User: Which surface of the Pontibacter DUF4168 domain-containing protein does this 74-residue minibinder cover?

Target: MVLFKKGTIAAAFVATSLCFGQAAFAQQTAAPQEQQTSQTYSDEELRSFLDANTKATEIQKESRTALVSAIEEQDLSVDRFNELAKAHRQKKLEEVAENPEEIAAFSTAAQAIVQLQPEVKEKVEQAIEEEGLTMEEYNNILKAYKEDPAVQAQIRKVMAAE

Starting binder: MDIEYLKRLIRDVKSGDPGIRRKALEGLLRYLDEISKYIDWDWVNPLRKGLSYQKLNIKMKLDAGLISESEANN

A model of the two together, with the target as the first chain:
């Protein structure tokens, strides 16, 4: 029963709060000076964060196509590759692999992935920095989004105004 | 990451000499142990995606009411 947790309560209660008499609410909130000192991030910083995440998403989507191609060039499905990867982490690759040639194919695909990852990471970091954030700032906002209800609420407002 | 070494191992796995094949297989397993330290398995395996930019973007849109749960699952 969590289908309505994401916006139903907030949206309904916002509308209900407007019905409760705006004068009492507005007068009590007219001087909340402490809220300005508790906002760690400006709306513009959070817009940069959201735009950076959108760009990073598109880069990640493109990189997955290259990853799948590298795996399939070795006549492995993605599911088989992941099975072999799991077997390798469990020290069972020789038992699970069909033959040594499949281990060679898996190794070739894994090497291609190792070469792809730094290029993708660099593209993502450049895209984030092009939006005006360092990686440290981006990661701080991400952490705050996960942990701080005030930052979560601010991001929701920024996304709704867009 | 020495791709010329990997190419040699891949060739030697197919050798007609059982000793060479065994050494090549052992070499491949050691090669894999080393390069796997640099693989981001969350990027490779969709079921292990803890935090990806796409998943985060979808979550934030859901939290903001901009997409439905049905749309988020696509």
């Amino acid at each position: 029963m969590v289908l309505f947790k994401k916006g139903t309560i907030a949206a309904a209660f916002v509308a209900t709060s407007l019905c409760f008499g705006q004068a009492a609410f507005a007068q009590q909130t007219a001087a909340p000076q402490e809220q300005q000192t508790s906002q760690t991030y400006s709306d513009e910083e959070l817009r940069s964060f959201l735009d950076a995440n959108t760009k990073a998403t598109e880069i990640q989507k493109e990189s997955r196509t290259a990853l799948v191609s590298a795996i399939e060039e070795q006549d492995l499905s993605v599911d088989r590759f992941n099975e072999l990867a799991k077997a390798h982490r469990q020290k069972k690759l020789e038992e699970v692999a069909e033959n040594p040639e499949e281990i060679a194919a898996f190794s070739t695909a894994a090497q291609a992935i190792v070469q792809l990852q730094p290029e993708v990471k660099e593209k993502v970091e450049q895209a984030i920095e092009e939006e005006g954030l360092t990686m440290e700032e981006y990661n701080n906002i991400l952490k705050a989004y996960k942990e701080d209800p005030a930052v979560q609420a601010q991001i929701r407002k920024v996304m709704a105004a867009e | 990451m020495d791709i010329e070494y990997l190419k040699r191992l891949i060739r030697d796995v197919k050798s007609g000499d059982p000793g060479i094949r065994r050494k090549a297989l052992e070499g491949l397993l050691r090669y894999l142990d080393e390069i796997s330290k640099y693989i981001d398995w969350d990027w490779v395996n969709p079921l292990r995606k803890g935090l990806s930019y796409q998943k985060l973007n979808i979550k934030m849109k859901l939290d903001a009411g901009l997409i439905s749960e049905s749309e988020a699952n696509n």

Expert: It covers a broad helical surface. Binder helices 1 and 2 lie mainly along target residues His88 to Gln117, helix 3 meets target Phe81, Ala85 and Ile113, and helix 4 reaches target Asn53, Tyr145 and Met159. Every structure and binding effect described here is computed rather than measured.

User: What does p.Leu25Arg do to the binder?

Expert: Predicted affinity is essentially unchanged. In helix 2, leucine rests against target Glu94 and Ile103, whereas arginine forms a salt bridge with Glu94, apparently an even trade. Only improvements are carried forward, so the starting binder remains the parent sequence, the reference for each comparison.

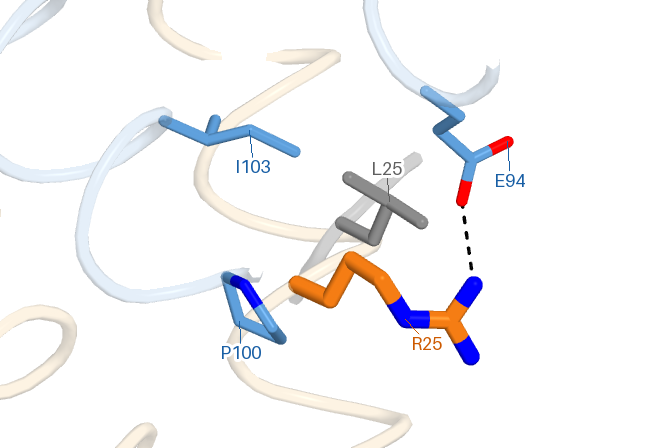
The p.Leu25Arg site, with the old side chain gray, the new one orange, and target Glu94, Pro100 and Ile103 blue. Throughout, dashed lines are the polar contacts of just the one model drawn; the text follows the consensus of the predictions, so the two can differ.

User: How about p.Ile35Tyr?

Expert: This mutant is predicted to bind far more weakly. The helix 2 isoleucine sits against target Ala110, and with tyrosine the binder cannot be placed reliably. The ring may be too bulky where the helices meet, though there are no dependable new contacts to confirm that.

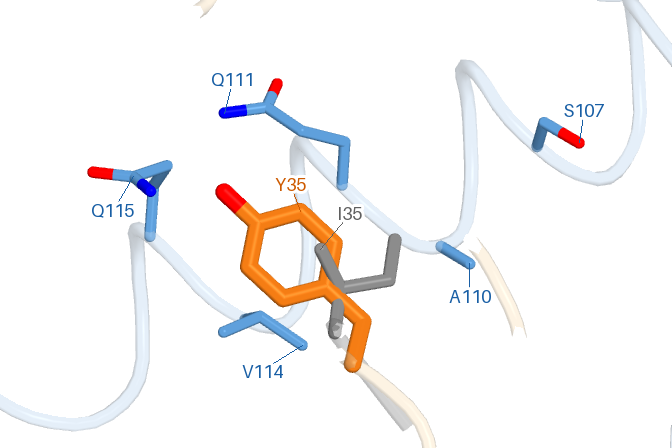
The p.Ile35Tyr site with target Ala110, Gln111 and Val114.

User: And p.Arg48Leu?

Expert: It is predicted to improve binding and enters the parent sequence. Arginine at this helix 3 position has no lasting partner. Leucine nestles against target Leu67, Ile71 and Phe81, with a backbone hydrogen bond to Arg64. That hydrophobic patch probably suits a nonpolar side chain better than a charge, which is costly to bury.

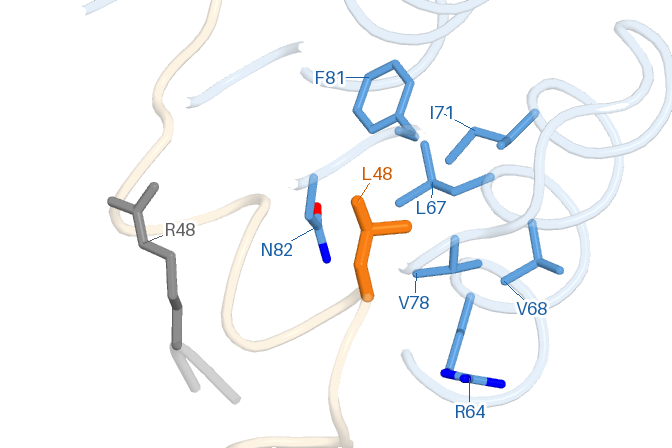
The p.Arg48Leu site with target Leu67, Ile71 and Phe81, the old binder overlaid on the new pose.

User: What happens with p.Arg22Pro + p.Ile39Pro?

Expert: Predicted affinity decreases sharply. Binder position 22, in helix 2, has no stable target contact either way, while loop position 39 loses its hold on target Ala110 and Val114. Lost hydrophobic contact could be responsible, but proline can also distort a helix, and this pair does not separate the effects.

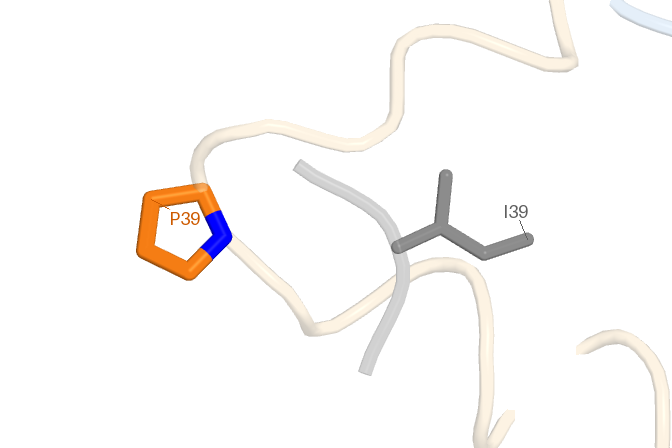
The p.Ile39Pro site, with the old binder overlaid on the new pose.

User: What about p.Asn45Phe?

Expert: The mutant is predicted to bind more tightly and becomes the parent sequence. In helix 3, asparagine only grazes target Asn82, whereas phenylalanine lies across Asn82, Ala85 and Arg89. Binder Trp41 also gains contact with target Arg89. Longer reach toward this target helix may be what helps.

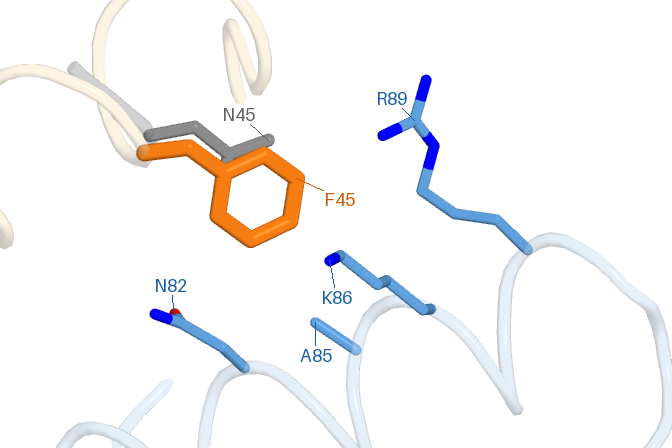
The p.Asn45Phe site with target Asn82, Ala85 and Arg89.

User: How does p.Met60Ile compare?

Expert: It scores about level with the parent sequence, so methionine stays. Both side chains reach from helix 4 to target Leu50, Tyr145 and Met159, suggesting that this patch accepts either hydrophobic shape.

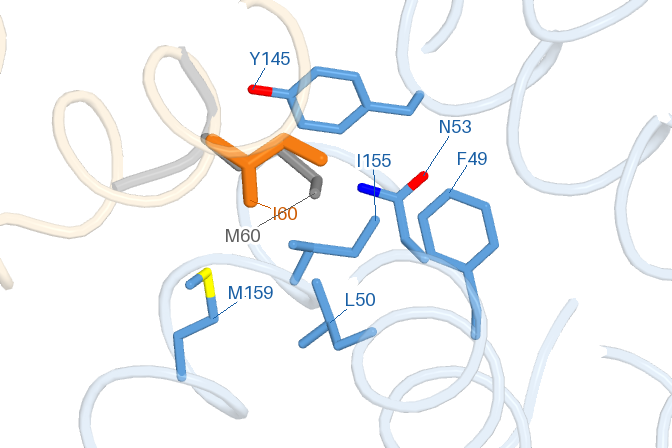
The p.Met60Ile site with target Leu50, Tyr145 and Met159.

User: And p.Tyr31Gln + p.Lys61Tyr?

Expert: This mutant is less likely to bind, by the model. Binder position 31, in helix 2, loses its hydrogen bond to target Gln111, while position 61, in helix 4, still touches target Met159. Binder Tyr53 also loses contact with target Ala56, Val124 and Tyr138. Either loss could matter, and neither change can be blamed alone.

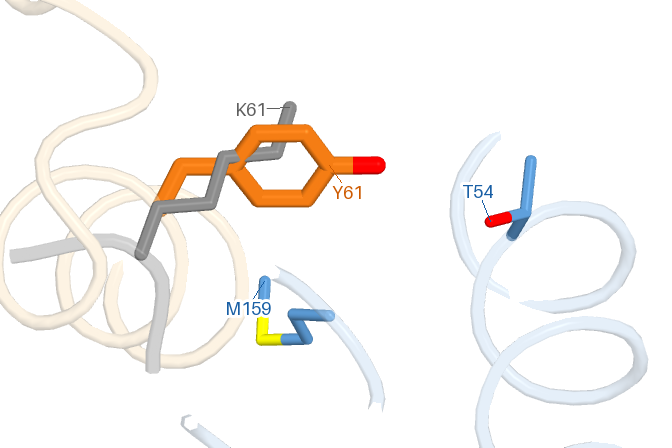
The p.Lys61Tyr site with target Thr54 and Met159.

User: What does p.Ser52Glu do?

Expert: Predicted binding hardly moves, and the change is not kept. The helix 4 serine only brushes target Gln60 and glutamate finds no regular partner, so little seems to be gained or lost.

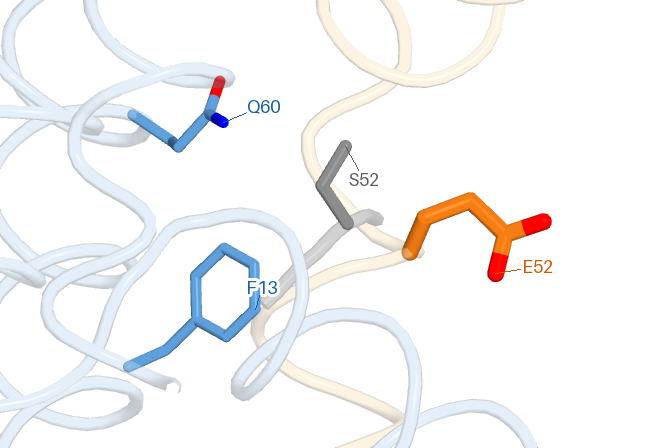
The p.Ser52Glu site with target Phe13 and Gln60.

User: How does p.Gly50Arg fare?

Expert: It is predicted to impair binding. This loop glycine lightly touches target Arg64, and its replacement makes no lasting contact. The contacts do not really explain the decline. The loop may need glycine's backbone freedom, or a positive charge may be unwelcome near target Arg64.

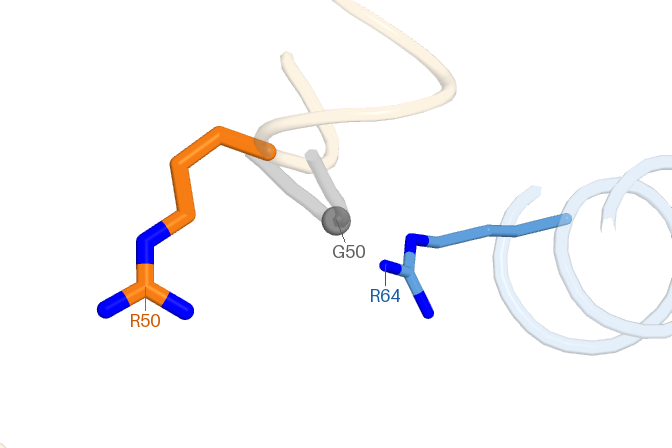
The p.Gly50Arg site with target Arg64.

User: And p.Ile3Val?

Expert: By the model, this mutant is about as likely to bind, so isoleucine stays. Either helix 1 residue meets target Gln111, and isoleucine's extra carbon appears to add little.

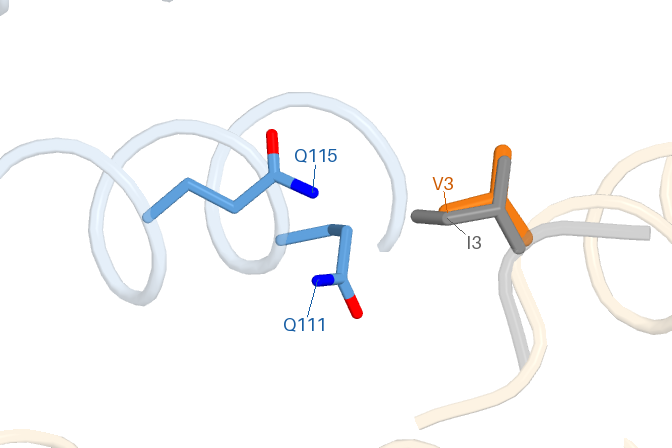
The p.Ile3Val site with target Gln111 and Gln115.

User: What about p.Glu26Lys + p.Gln54Glu?

Expert: Predicted affinity holds steady, and neither change is kept. Binder position 26, in helix 2, has no stable target contact with either charge, and position 54, in helix 4, still leans on target Thr57. Binder Lys49 comes near the similarly charged target Lys86, with no evident net cost.

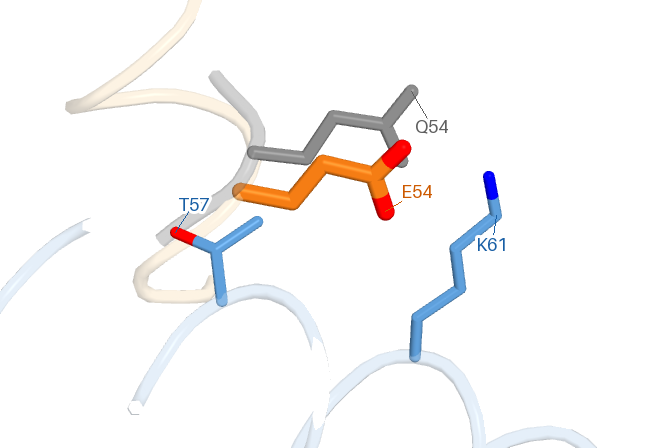
The p.Gln54Glu site with target Thr57 and Lys61.

User: What happens with p.Ile39Ser?

Expert: It scores far below the parent sequence. The loop isoleucine covers target Ala110 and Val114, while small, polar serine merely skims Val114 and Gln117. Binder Leu25, Leu29 and Ile35 lose contacts too. A hydrophobic side chain here probably helps seat helix 2, which also fits the earlier proline pair.

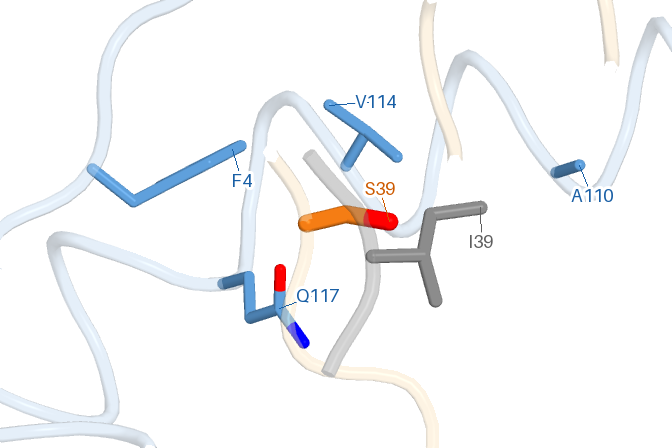
The p.Ile39Ser site with target Ala110, Val114 and Gln117.

User: How about p.Leu32Tyr?

Expert: It is predicted to bind about as tightly, so leucine remains. From helix 2, leucine contacts target Phe106 and Ser107, while tyrosine contacts His88, Phe106 and Ala110. There seems to be room for a ring, but no net benefit.

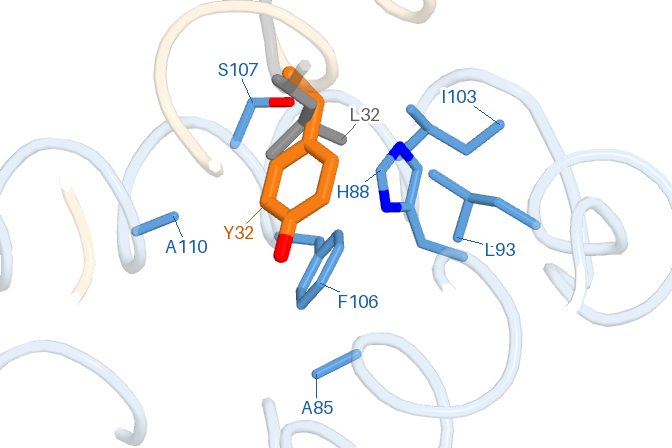
The p.Leu32Tyr site with target His88, Phe106 and Ala110.

User: And p.Lys59Gly?

Expert: No real shift in binding is predicted, and the parent sequence stands. The helix 4 lysine only just reaches target Tyr145, so losing that contact with glycine probably costs little.

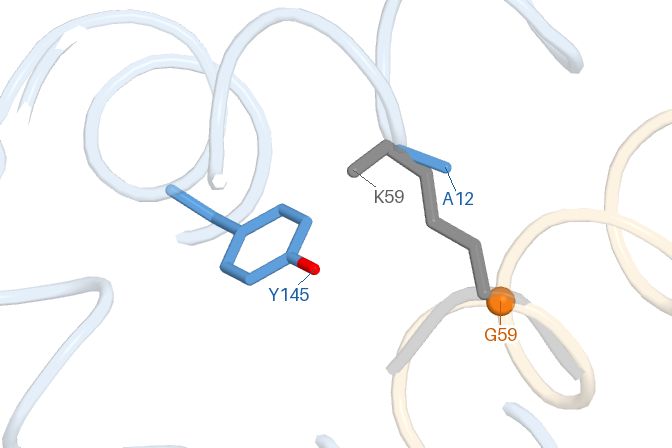
The p.Lys59Gly site with target Ala12 and Tyr145.

User: What does p.Pro46Asp + p.Leu51Gly do?

Expert: Predicted affinity increases, and both changes join the parent sequence. Binder positions 46, in helix 3, and 51, in the following loop, go from no stable contact to a glancing one with target Gln60. Elsewhere, binder Ile35, Ser36 and Ile39 gain contacts with target Val114, His88 and Ile113, respectively. Removing a proline and adding a glycine may let the binder settle better, though neither can be credited alone.

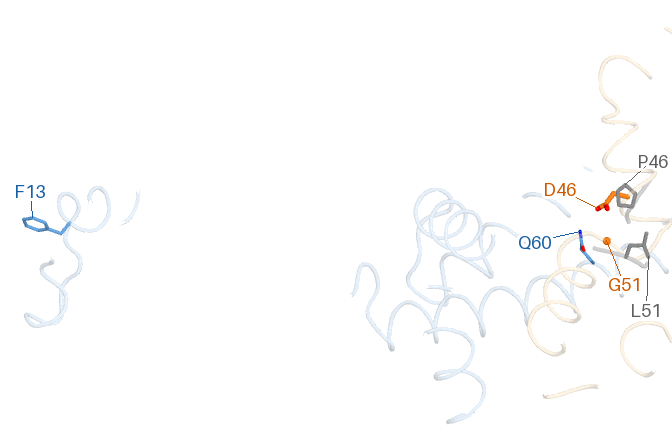
The p.Pro46Asp + p.Leu51Gly sites with target Phe13 and Gln60.

User: How does p.Leu29Met compare?

Expert: It scores on a par with the parent sequence and is not kept. In helix 2, leucine touches target Ile103, and methionine also reaches Leu93 and Glu94. The cost of ordering a more flexible side chain may offset the wider contact.

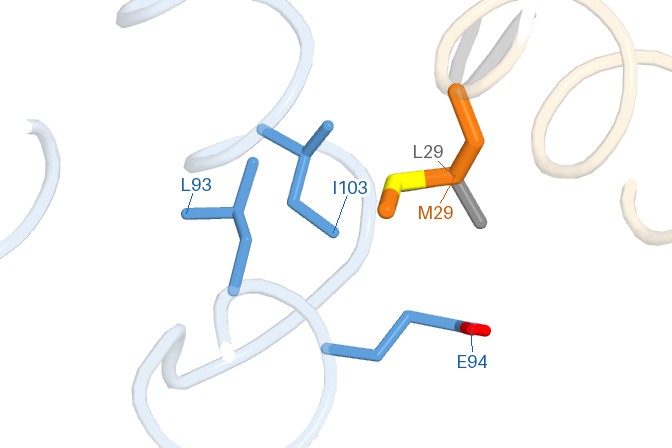
The p.Leu29Met site with target Leu93, Glu94 and Ile103.

User: And p.Phe45Gln?

Expert: Predicted affinity is about the same, so phenylalanine stays. Glutamine replaces the ring's contacts with target Asn82, Ala85 and Arg89 by a hydrogen bond to Asn82. Target Arg89 also loses its contact with binder Trp41 and its salt bridge with binder Asp42. A ring therefore seems optional, since a polar side chain longer than the original asparagine serves similarly.

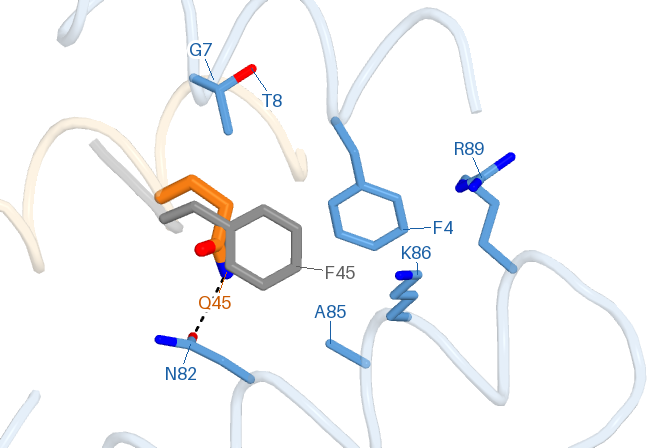
The p.Phe45Gln site with target Asn82, Ala85 and Arg89.

User: Which design ranks highest overall?

Expert: The one carrying p.Asn45Phe + p.Pro46Asp + p.Arg48Leu + p.Leu51Gly. It scores far above the starting binder, and its interface is predicted with confidence.

Its sequence: MDIEYLKRLIRDVKSGDPGIRRKALEGLLRYLDEISKYIDWDWVFDLLKGGSYQKLNIKMKLDAGLISESEANN

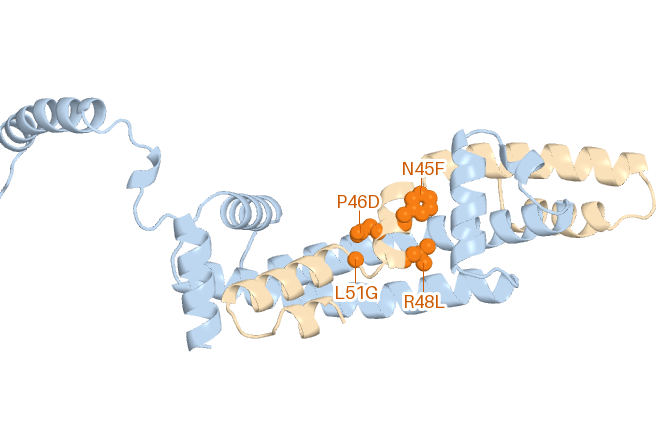
The whole complex, with the target pale blue, the binder pale orange, and side chains that differ from the start as orange spheres.

User: What does this target want from a binder?

Expert: The predictions favor aliphatic binder residues on the target's nonpolar patches: Ile35 and Ile39 against target Ala110 and Val114, and Leu48 against target Leu67, Ile71 and Phe81. At binder position 45 they favor a side chain that engages target Asn82, whether phenylalanine or glutamine, and nearby they favor binder Asp46 and Gly51 as a pair.

Binder Trp41, Trp43, Tyr53 and Leu56 also carry much of the modelled interface, though no mutant tests them. Binder positions 29, 32 and 60 tolerate the largely hydrophobic alternatives tried.

The predictions argue against a bulky ring at binder position 35, a small polar residue at 39, and arginine at 48 or 50. They also disfavor the paired prolines at 22 and 39, and glutamine at 31 combined with tyrosine at 61.